Interviewer: The target is acyl carrier protein from Actinomycetes, and the binder is an antibody Fv, numbered sequentially along each chain.
Target sequence: MSTDVATAAETVRRIWTEVLGDAPGNGAGATFFESGGESITATRLVIRIEEELGAEIEVGDIFEEDPTLESLVRLVGARSGGSEVTP
Starting VH and VL: VH: EVQLVQSGAEVKKPGESLKISCKGSGYEDDNARMGWVRQMPGKGLEWMGVIRIESQFPRYSPSFQGQVTISADKSISTAYLQWSSLKASDTAMYYCARRNTPTTDSEARFYMDVWGKGTTVTVSS VL: QSVLTQPPSASGTPGQRVTISCSGSSSNIGYLSVYWYQQLPGTAPKLFIYRNNKRPSGVPDRFSGSKSGTSASLAISGLRSEDEADYYCAAIDLSLQGPVFGTGTKVTVL

Computed backbone of the complex, before any changes:
Amino acid sequence: MSTDVATAAETVRRIWTEVLGDAPGNGAGATFFESGGESITATRLVIRIEEELGAEIEVGDIFEEDPTLESLVRLVGARSGGSEVTP
Amino acid sequence: EVQLVQSGAEVKKPGESLKISCKGSGYEDDNARMGWVRQMPGKGLEWMGVIRIESQFPRYSPSFQGQVTISADKSISTAYLQWSSLKASDTAMYYCARRNTPTTDSEARFYMDVWGKGTTVTVSS
Amino acid sequence: QSVLTQPPSASGTPGQRVTISCSGSSSNIGYLSVYWYQQLPGTAPKLFIYRNNKRPSGVPDRFSGSKSGTSASLAISGLRSEDEADYYCAAIDLSLQGPVFGTGTKVTVL
């Protein structure tokens, strides 16, 4: 099973934007809560990520981590079934 | 070793303004978050809100939204808690707190594992 | 506002086991991790348990945490006089989008 890291990152970025609406306030560094996230959007984020990338992310991972988009991309990469990550 | 240094005790009258501070040292990153917690005399702990130092973006508990202002100065790693008009019911201990470091395991921790010593605010006529 | 409910007090003699309950809801403990803080008189709270049952470095292993459903428990085995303090549970609450603390339990060593 192959994973395209650039495509996975692009997919997570798209899902983030679609679920949370606006771009982060001070650029790409805004966190989930800073972007207006809450329980419904966390649930949508988790469902979309599993459907499109097969990564097992839970709502708890989102709420307890309050990730930035960048840190969510890293978490998704780690949870994509243990696939190797190539540079 | 993250350390939090809070400003000194305050004695104020109702209607006065106040700004108290919490300065972090020892470790800095772009995800540093500073939370504020109130403890009224003889009462428990209440989360007031949090600010991410780098973005200077505050979030408030609904109970404190509009009652206080949380702000930061990232150039000196300092967060602030501010009242425009103090009330006697603002008499309390105010703690700042944050998570330790953004390592793999510590990032999974709740962000309040390092606490300042607190600032006592007394508001009386 | 959401609050986690704890008994106001608990007591024991040295060497005994004391447990402290923390009752929450599906919007916090039922779905998210539980944390416990010890507050010695006149001092700031100190994190004793994180993510339900883990201890930071320096916290004795006689402190243990557990969670079942929407409730959590802190156990102190081998009770010692230095354990006399206030103990607070905490969790992230989905509707607050932030932490909620328990009402607090004063532990007395007899």
Nothing here rests on a measured binding result; every structure and every effect is computed. Could VH R109→K cost the binder some of its grip on the target?

Designer: R109 sits in CDR-H3 and has no steady contact with the target. No, the grip is predicted to stay as before. K109 finds no steady contact either. The swap keeps the positive charge, which probably explains why so little changes. The starting design remains the incumbent.

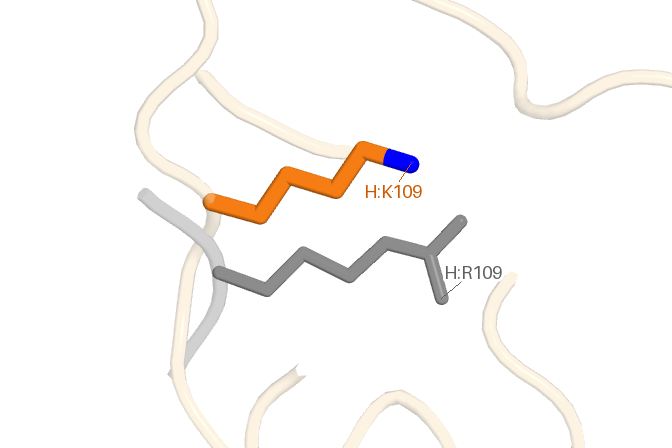
VH R109→K, with the old side chain in gray and the new one in orange; no target residue (blue) is close enough to be drawn. Each close-up shows one of several predicted models, with close polar atoms joined by dashes; the text follows the consensus of the predictions, so the two can differ.

Interviewer: Next, a variant with two mutations, VH E107→D and VL L32→F. Would they hurt how this binder sticks to the target?

Designer: E107, in CDR-H3, has no steady contact, and L32, in CDR-L1, only grazes target G60 and E64. Likely no real effect, according to the predictions. D107 still touches nothing steadily. F32 lies against target V59 and G60, and VL Q97 gains hydrogen bonds to S39, but VL Y31 loses its contact with V59. My inference is that these gains and losses roughly cancel. The incumbent stays.

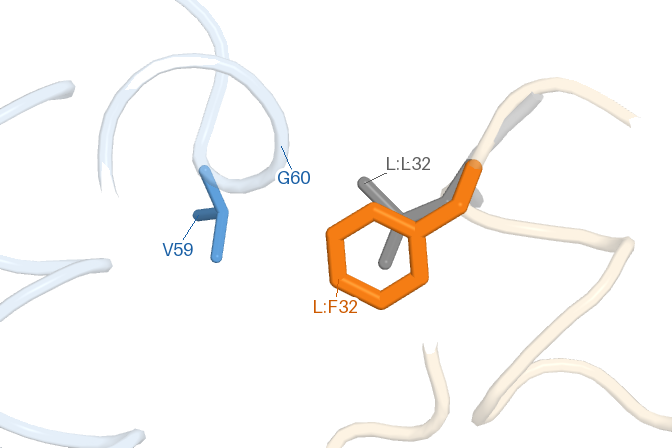
VL L32→F beside target residues V59 and G60.

Interviewer: Take VH F57→Y together with VL L94→V. Is that variant a gain or a loss for binding, in your view?

Designer: F57, in CDR-H2, rests against target E34, while L94, in CDR-L3, rests against target F63. Seemingly a loss, and a plain one in the predictions. The modelled pose is too uncertain to read new contacts from. V94 is smaller than L94 and may cover F63 less well, but the two mutations came together, so neither can be blamed alone. The incumbent is unchanged.

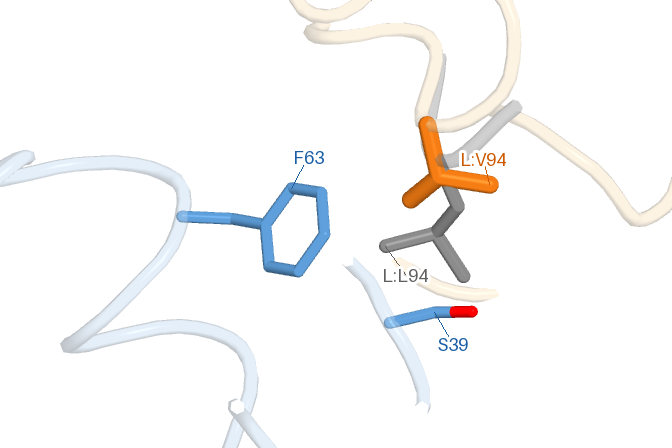
VL L94→V near target residues S39 and F63.

Interviewer: Does VH A108→S render the binder less effective at binding the target?

Designer: A108 is in CDR-H3 and has no steady contact in the incumbent. No; the variant is predicted to be equally effective. S108 does settle against target E65, but such a small side chain probably adds little by that touch alone. This mutation isn't carried forward.

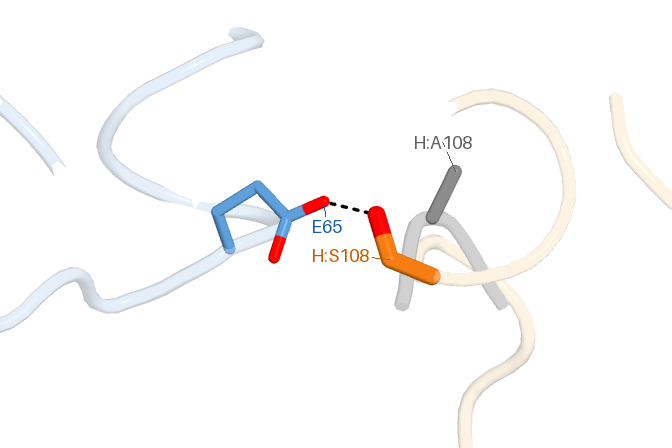
VH A108→S beside target residue E65.

Interviewer: Could VH R33→Y with VH I53→L cost the binder some of its grip?

Designer: R33, in CDR-H1, forms a salt bridge with target D66 and also hydrogen-bonds to its backbone. I53, in CDR-H2, touches nothing steadily. No, the grip is predicted to tighten, by a plain margin. Y33 hydrogen-bonds to D66 and lies against it, L53 still has no steady contact, and the whole pose shifts. Tyrosine can offer both a polar group and a broad ring, which may suit this spot, though the contacts don't really explain why losing a salt bridge helps. Nor are the two mutations separated. Both are carried forward, and this variant is the new incumbent.

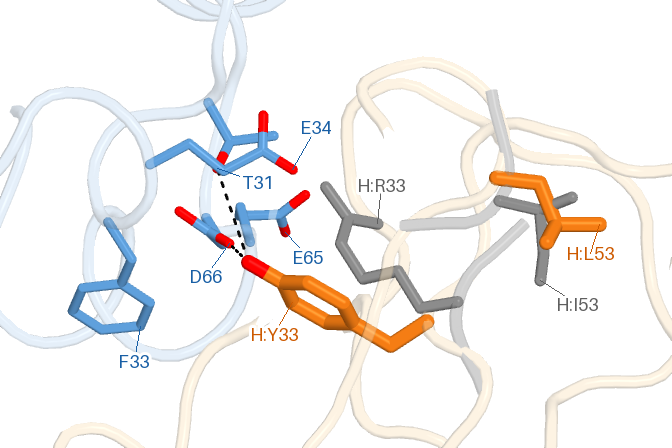
VH R33→Y and I53→L, with target residues T31, F33, E34, E65 and D66.

Interviewer: On that incumbent, would VL Y31→F and VL S33→T hurt how the binder sticks to the target?

Designer: Both are in CDR-L1. Y31 lies against target V59, and S33 hydrogen-bonds to target E64 through both its backbone and its side chain. Yes, together they're predicted to hurt, and by a large margin. No trustworthy pose emerges, so the new contacts are unknown. The extra methyl group on T33 may crowd a tight spot, but that is only an inference, and Y31→F could share the blame. The incumbent holds.

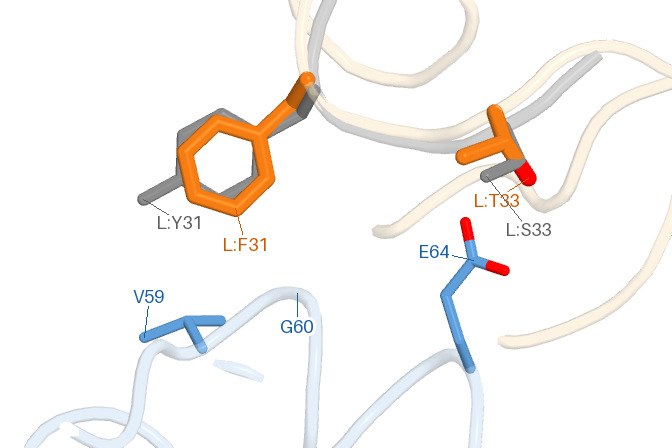
VL S33→T and Y31→F near target residues V59, G60 and E64.

Interviewer: Now VH S55→D, on its own. Gain or loss?

Designer: S55, in CDR-H2, hydrogen-bonds to target E34. Seemingly a loss, and the predicted drop is large. The variant's pose can't be trusted in detail, but the likely reason is simple: D55 puts a negative charge beside the negative E34, and like charges repel. Here the mutation stands alone, so the effect belongs to it. The incumbent is kept.

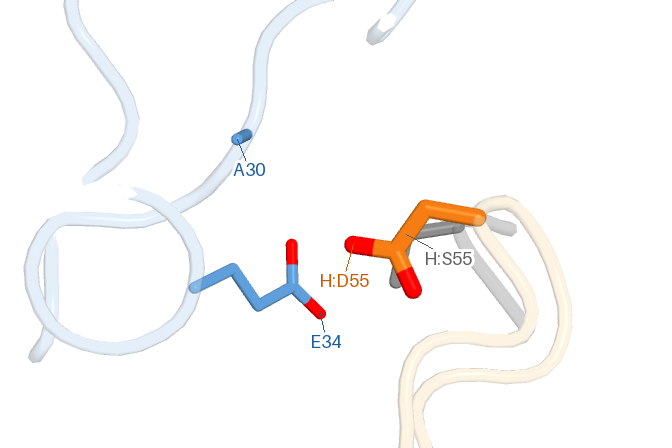
VH S55→D near target residues A30 and E34.

Interviewer: Does pairing VH E107→H with VL Q97→Y make the binder less effective?

Designer: E107 now brushes target E65. Q97, in CDR-L3, lies against target F33, and its side chain hydrogen-bonds to the backbone of G37. Yes, the pair is predicted to be less effective, by a plain margin. The new contacts can't be read with confidence. Y97 is bulkier and lacks glutamine's amide, so it may not replace what Q97 does, but E107→H came along with it and the cause stays open. The incumbent stands.

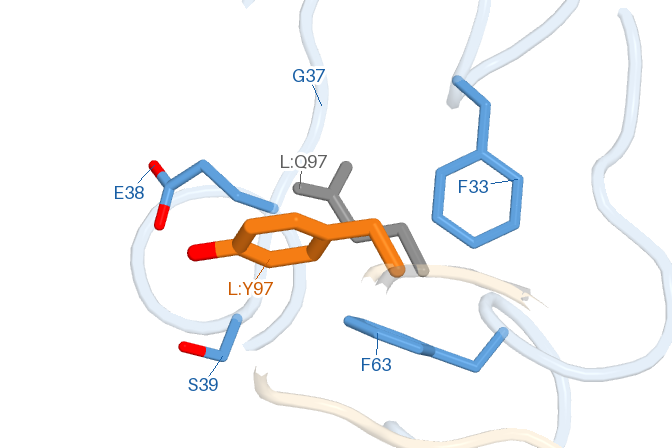
VL Q97→Y among target residues F33, G37, E38, S39 and F63.

Interviewer: Could VH Y33→F plus VL S33→A loosen the grip?

Designer: VH Y33 hydrogen-bonds to target D66 and lies against it. VL S33 bonds to target E64 through backbone and side chain. No, the grip is expected to stay about as it was. VH F33 still rests against D66, and VL A33 keeps the backbone bond to E64. The pose shifts, and VL L32 loses its contact with F63. The surviving contacts may be enough to hold the level. Neither mutation is carried forward.

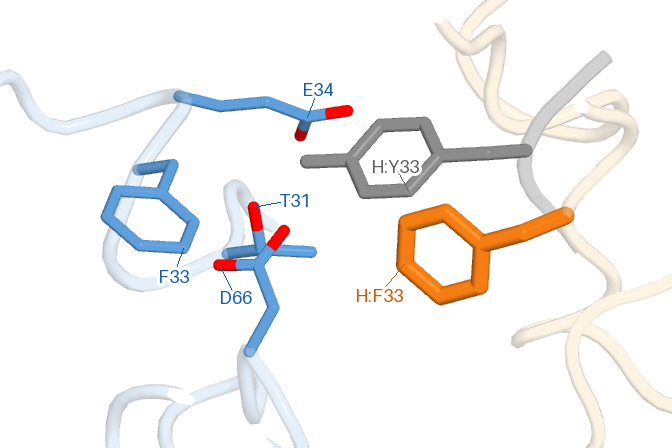
VH Y33→F with target residues T31, F33, E34 and D66.

Interviewer: VH F57→Y returns, this time with VH D105→S. Would that hurt binding?

Designer: F57 rests against target E34, and D105, in CDR-H3, has no steady contact. Yes, it's predicted to hurt, plainly. Yet Y57 still rests against E34, S105 touches nothing steadily, and VL I92 even gains contact with target F63. The contacts don't explain the loss. All I can say is that F57→Y has now come with a predicted loss in two different pairings. The incumbent remains.

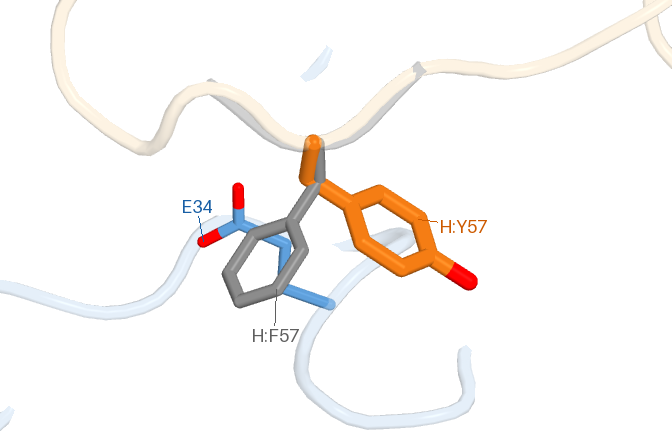
VH F57→Y beside target residue E34.

Interviewer: And VH R59→K with VL L94→K: gain, loss or a wash?

Designer: R59, in CDR-H2, lies along target F33, and L94 sits against target F63. Seemingly a loss, predicted to be large. The model gives no reliable pose for the pair. K94 would bring a charge to a spot where a greasy side chain meets an aromatic ring, which is probably unfavorable, though R59→K may contribute too. The incumbent stays in place.

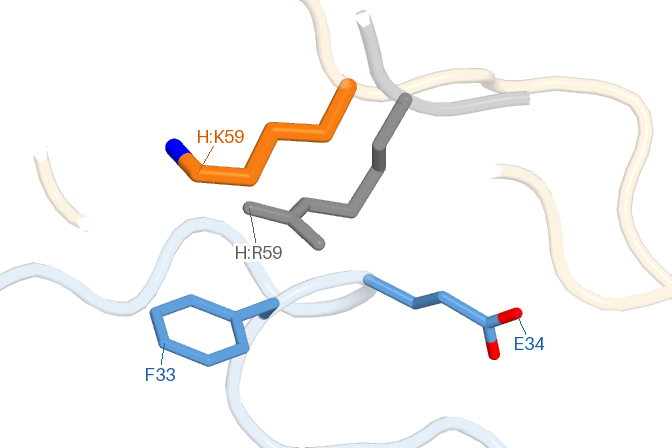
VH R59→K near target residues F33 and E34.

Interviewer: Does VL I92→M, alone, render the binder less effective?

Designer: I92, in CDR-L3, makes only a marginal contact with target F63. No, it's predicted to be more effective, by a plain margin. M92 lies against both F63 and E64, the pose shifts, and VL L94 gains contact with target S39. Methionine is long and flexible, so it can probably cover the ring better. I92→M is carried forward, giving a new incumbent.

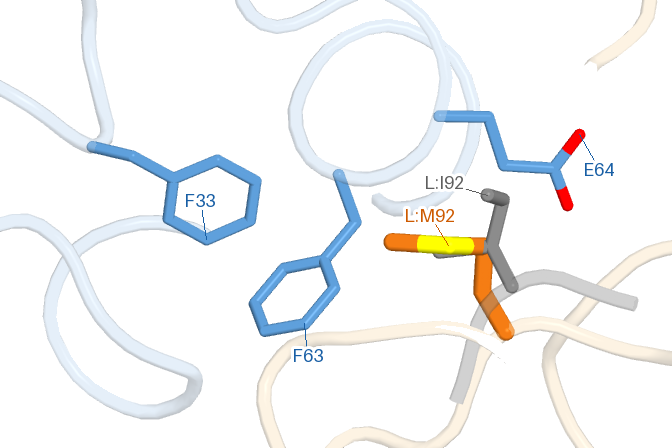
VL I92→M with target residues F33, F63 and E64.

Interviewer: Could VH S55→T and VL L94→I cost this incumbent some grip?

Designer: S55 hydrogen-bonds to target E34, and L94 now lies against target S39 and F63. Yes, the grip is predicted to loosen, by a large margin. T55 keeps the bond to E34 and also leans on it, and VH F110 gains contact with E64. I94, however, turns up against V59 instead of S39 and F63. Its branched shape may fit that spot poorly, but the pairing leaves the cause unsettled. The incumbent is retained.

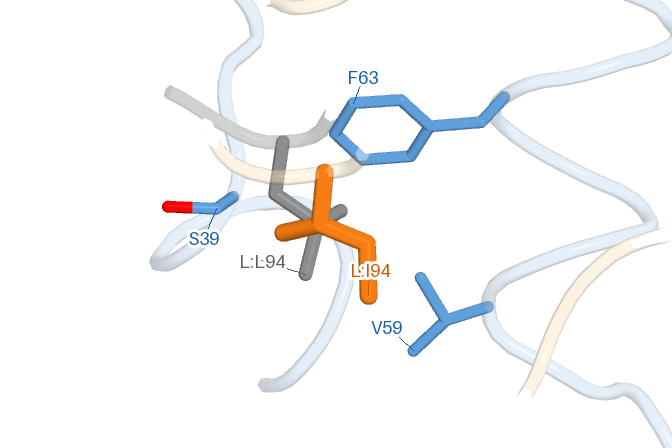
VL L94→I near target residues S39, V59 and F63.

Interviewer: Would VH Y33→E with VH R59→N hurt how the binder sticks?

Designer: Y33 hydrogen-bonds to target D66, at both its side chain and its backbone, and R59 lies along target F33. Yes, it's predicted to hurt badly. No dependable contacts can be read for either new residue. E33 would set one acid against another at D66, a likely source of repulsion, while the shorter N59 may add to the damage. The incumbent keeps its place.

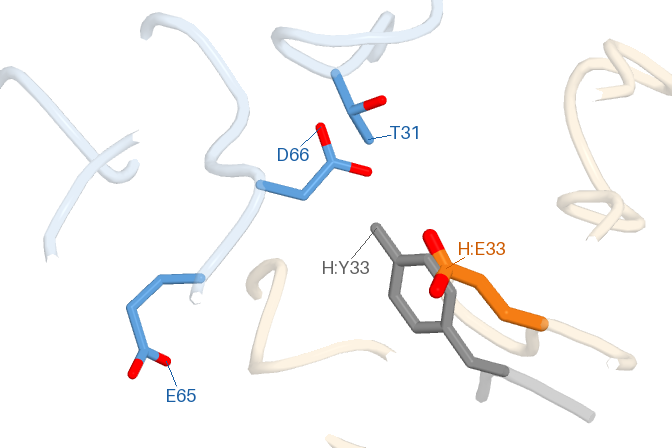
VH Y33→E near target residues T31, E65 and D66.

Interviewer: VH A108→S comes back, now joined by VL Y31→R. A gain or a loss?

Designer: A108 currently rests against target E65, and Y31 has no steady contact. Seemingly a gain, and a plain one in the predictions. The pose shifts. The S108 side chain hydrogen-bonds to the backbone of E64, and its own backbone bonds to E65. VH R109 now reaches E65 and the backbone of D66. In exchange, VH R99, VL Y35 and VL Q97 each give up a contact. R31 only skims V59, though its positive charge may suit such an acidic target. The pair isn't separated, so I credit neither alone. Both are carried forward.

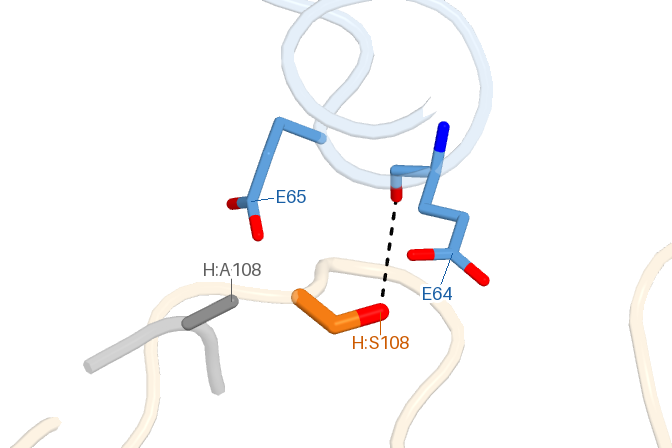
VH A108→S with target residues E64 and E65.

Interviewer: Which design is the overall best?

Designer: That last variant. It combines VH R33→Y, I53→L and A108→S with VL Y31→R and I92→M, and it's predicted to bind far better than the starting design. Its modelled interface earns only moderate confidence.
Final VH and VL: VH: EVQLVQSGAEVKKPGESLKISCKGSGYEDDNAYMGWVRQMPGKGLEWMGVIRLESQFPRYSPSFQGQVTISADKSISTAYLQWSSLKASDTAMYYCARRNTPTTDSESRFYMDVWGKGTTVTVSS VL: QSVLTQPPSASGTPGQRVTISCSGSSSNIGRLSVYWYQQLPGTAPKLFIYRNNKRPSGVPDRFSGSKSGTSASLAISGLRSEDEADYYCAAMDLSLQGPVFGTGTKVTVL

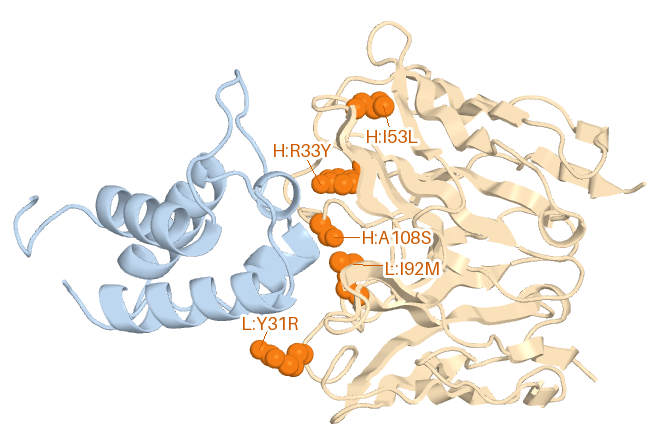
The whole final complex, with the target in pale blue, the binder in pale orange and the side chains that differ from the start as orange spheres.

Interviewer: So what does this target want from a binder?

Designer: The predictions favor matching its two main features, a run of acids and a pair of exposed phenylalanines.

Near E34, keep VH S55 small and neutral. An acid there is predicted to be very costly, and threonine also came with a large loss, though in a pair. VH R52 forms a salt bridge with E34 in the final model, and F57 is best left alone, since tyrosine lost in both pairings.

Near D66, VH position 33 favors an aromatic residue. Tyrosine came with a gain and phenylalanine roughly held level, while glutamate came with a large loss. Near E64 and E65, S108 and R109 supply hydrogen bonds and positive charge, and VL S33 should stay small: alanine was tolerated, but threonine came with a large loss.

Around F63, use flexible, greasy side chains. VL M92 is the clearest gain, because it was tried alone. VL L94 is best kept, as valine, isoleucine and lysine all came with losses. VH R59 lies along F33, and both of its replacements came with large losses, again in pairs. VL Q97 bonds to S39, and tyrosine there came with a loss.

Above all, avoid placing new acids against this acidic surface, and avoid trading away side chains that already fit.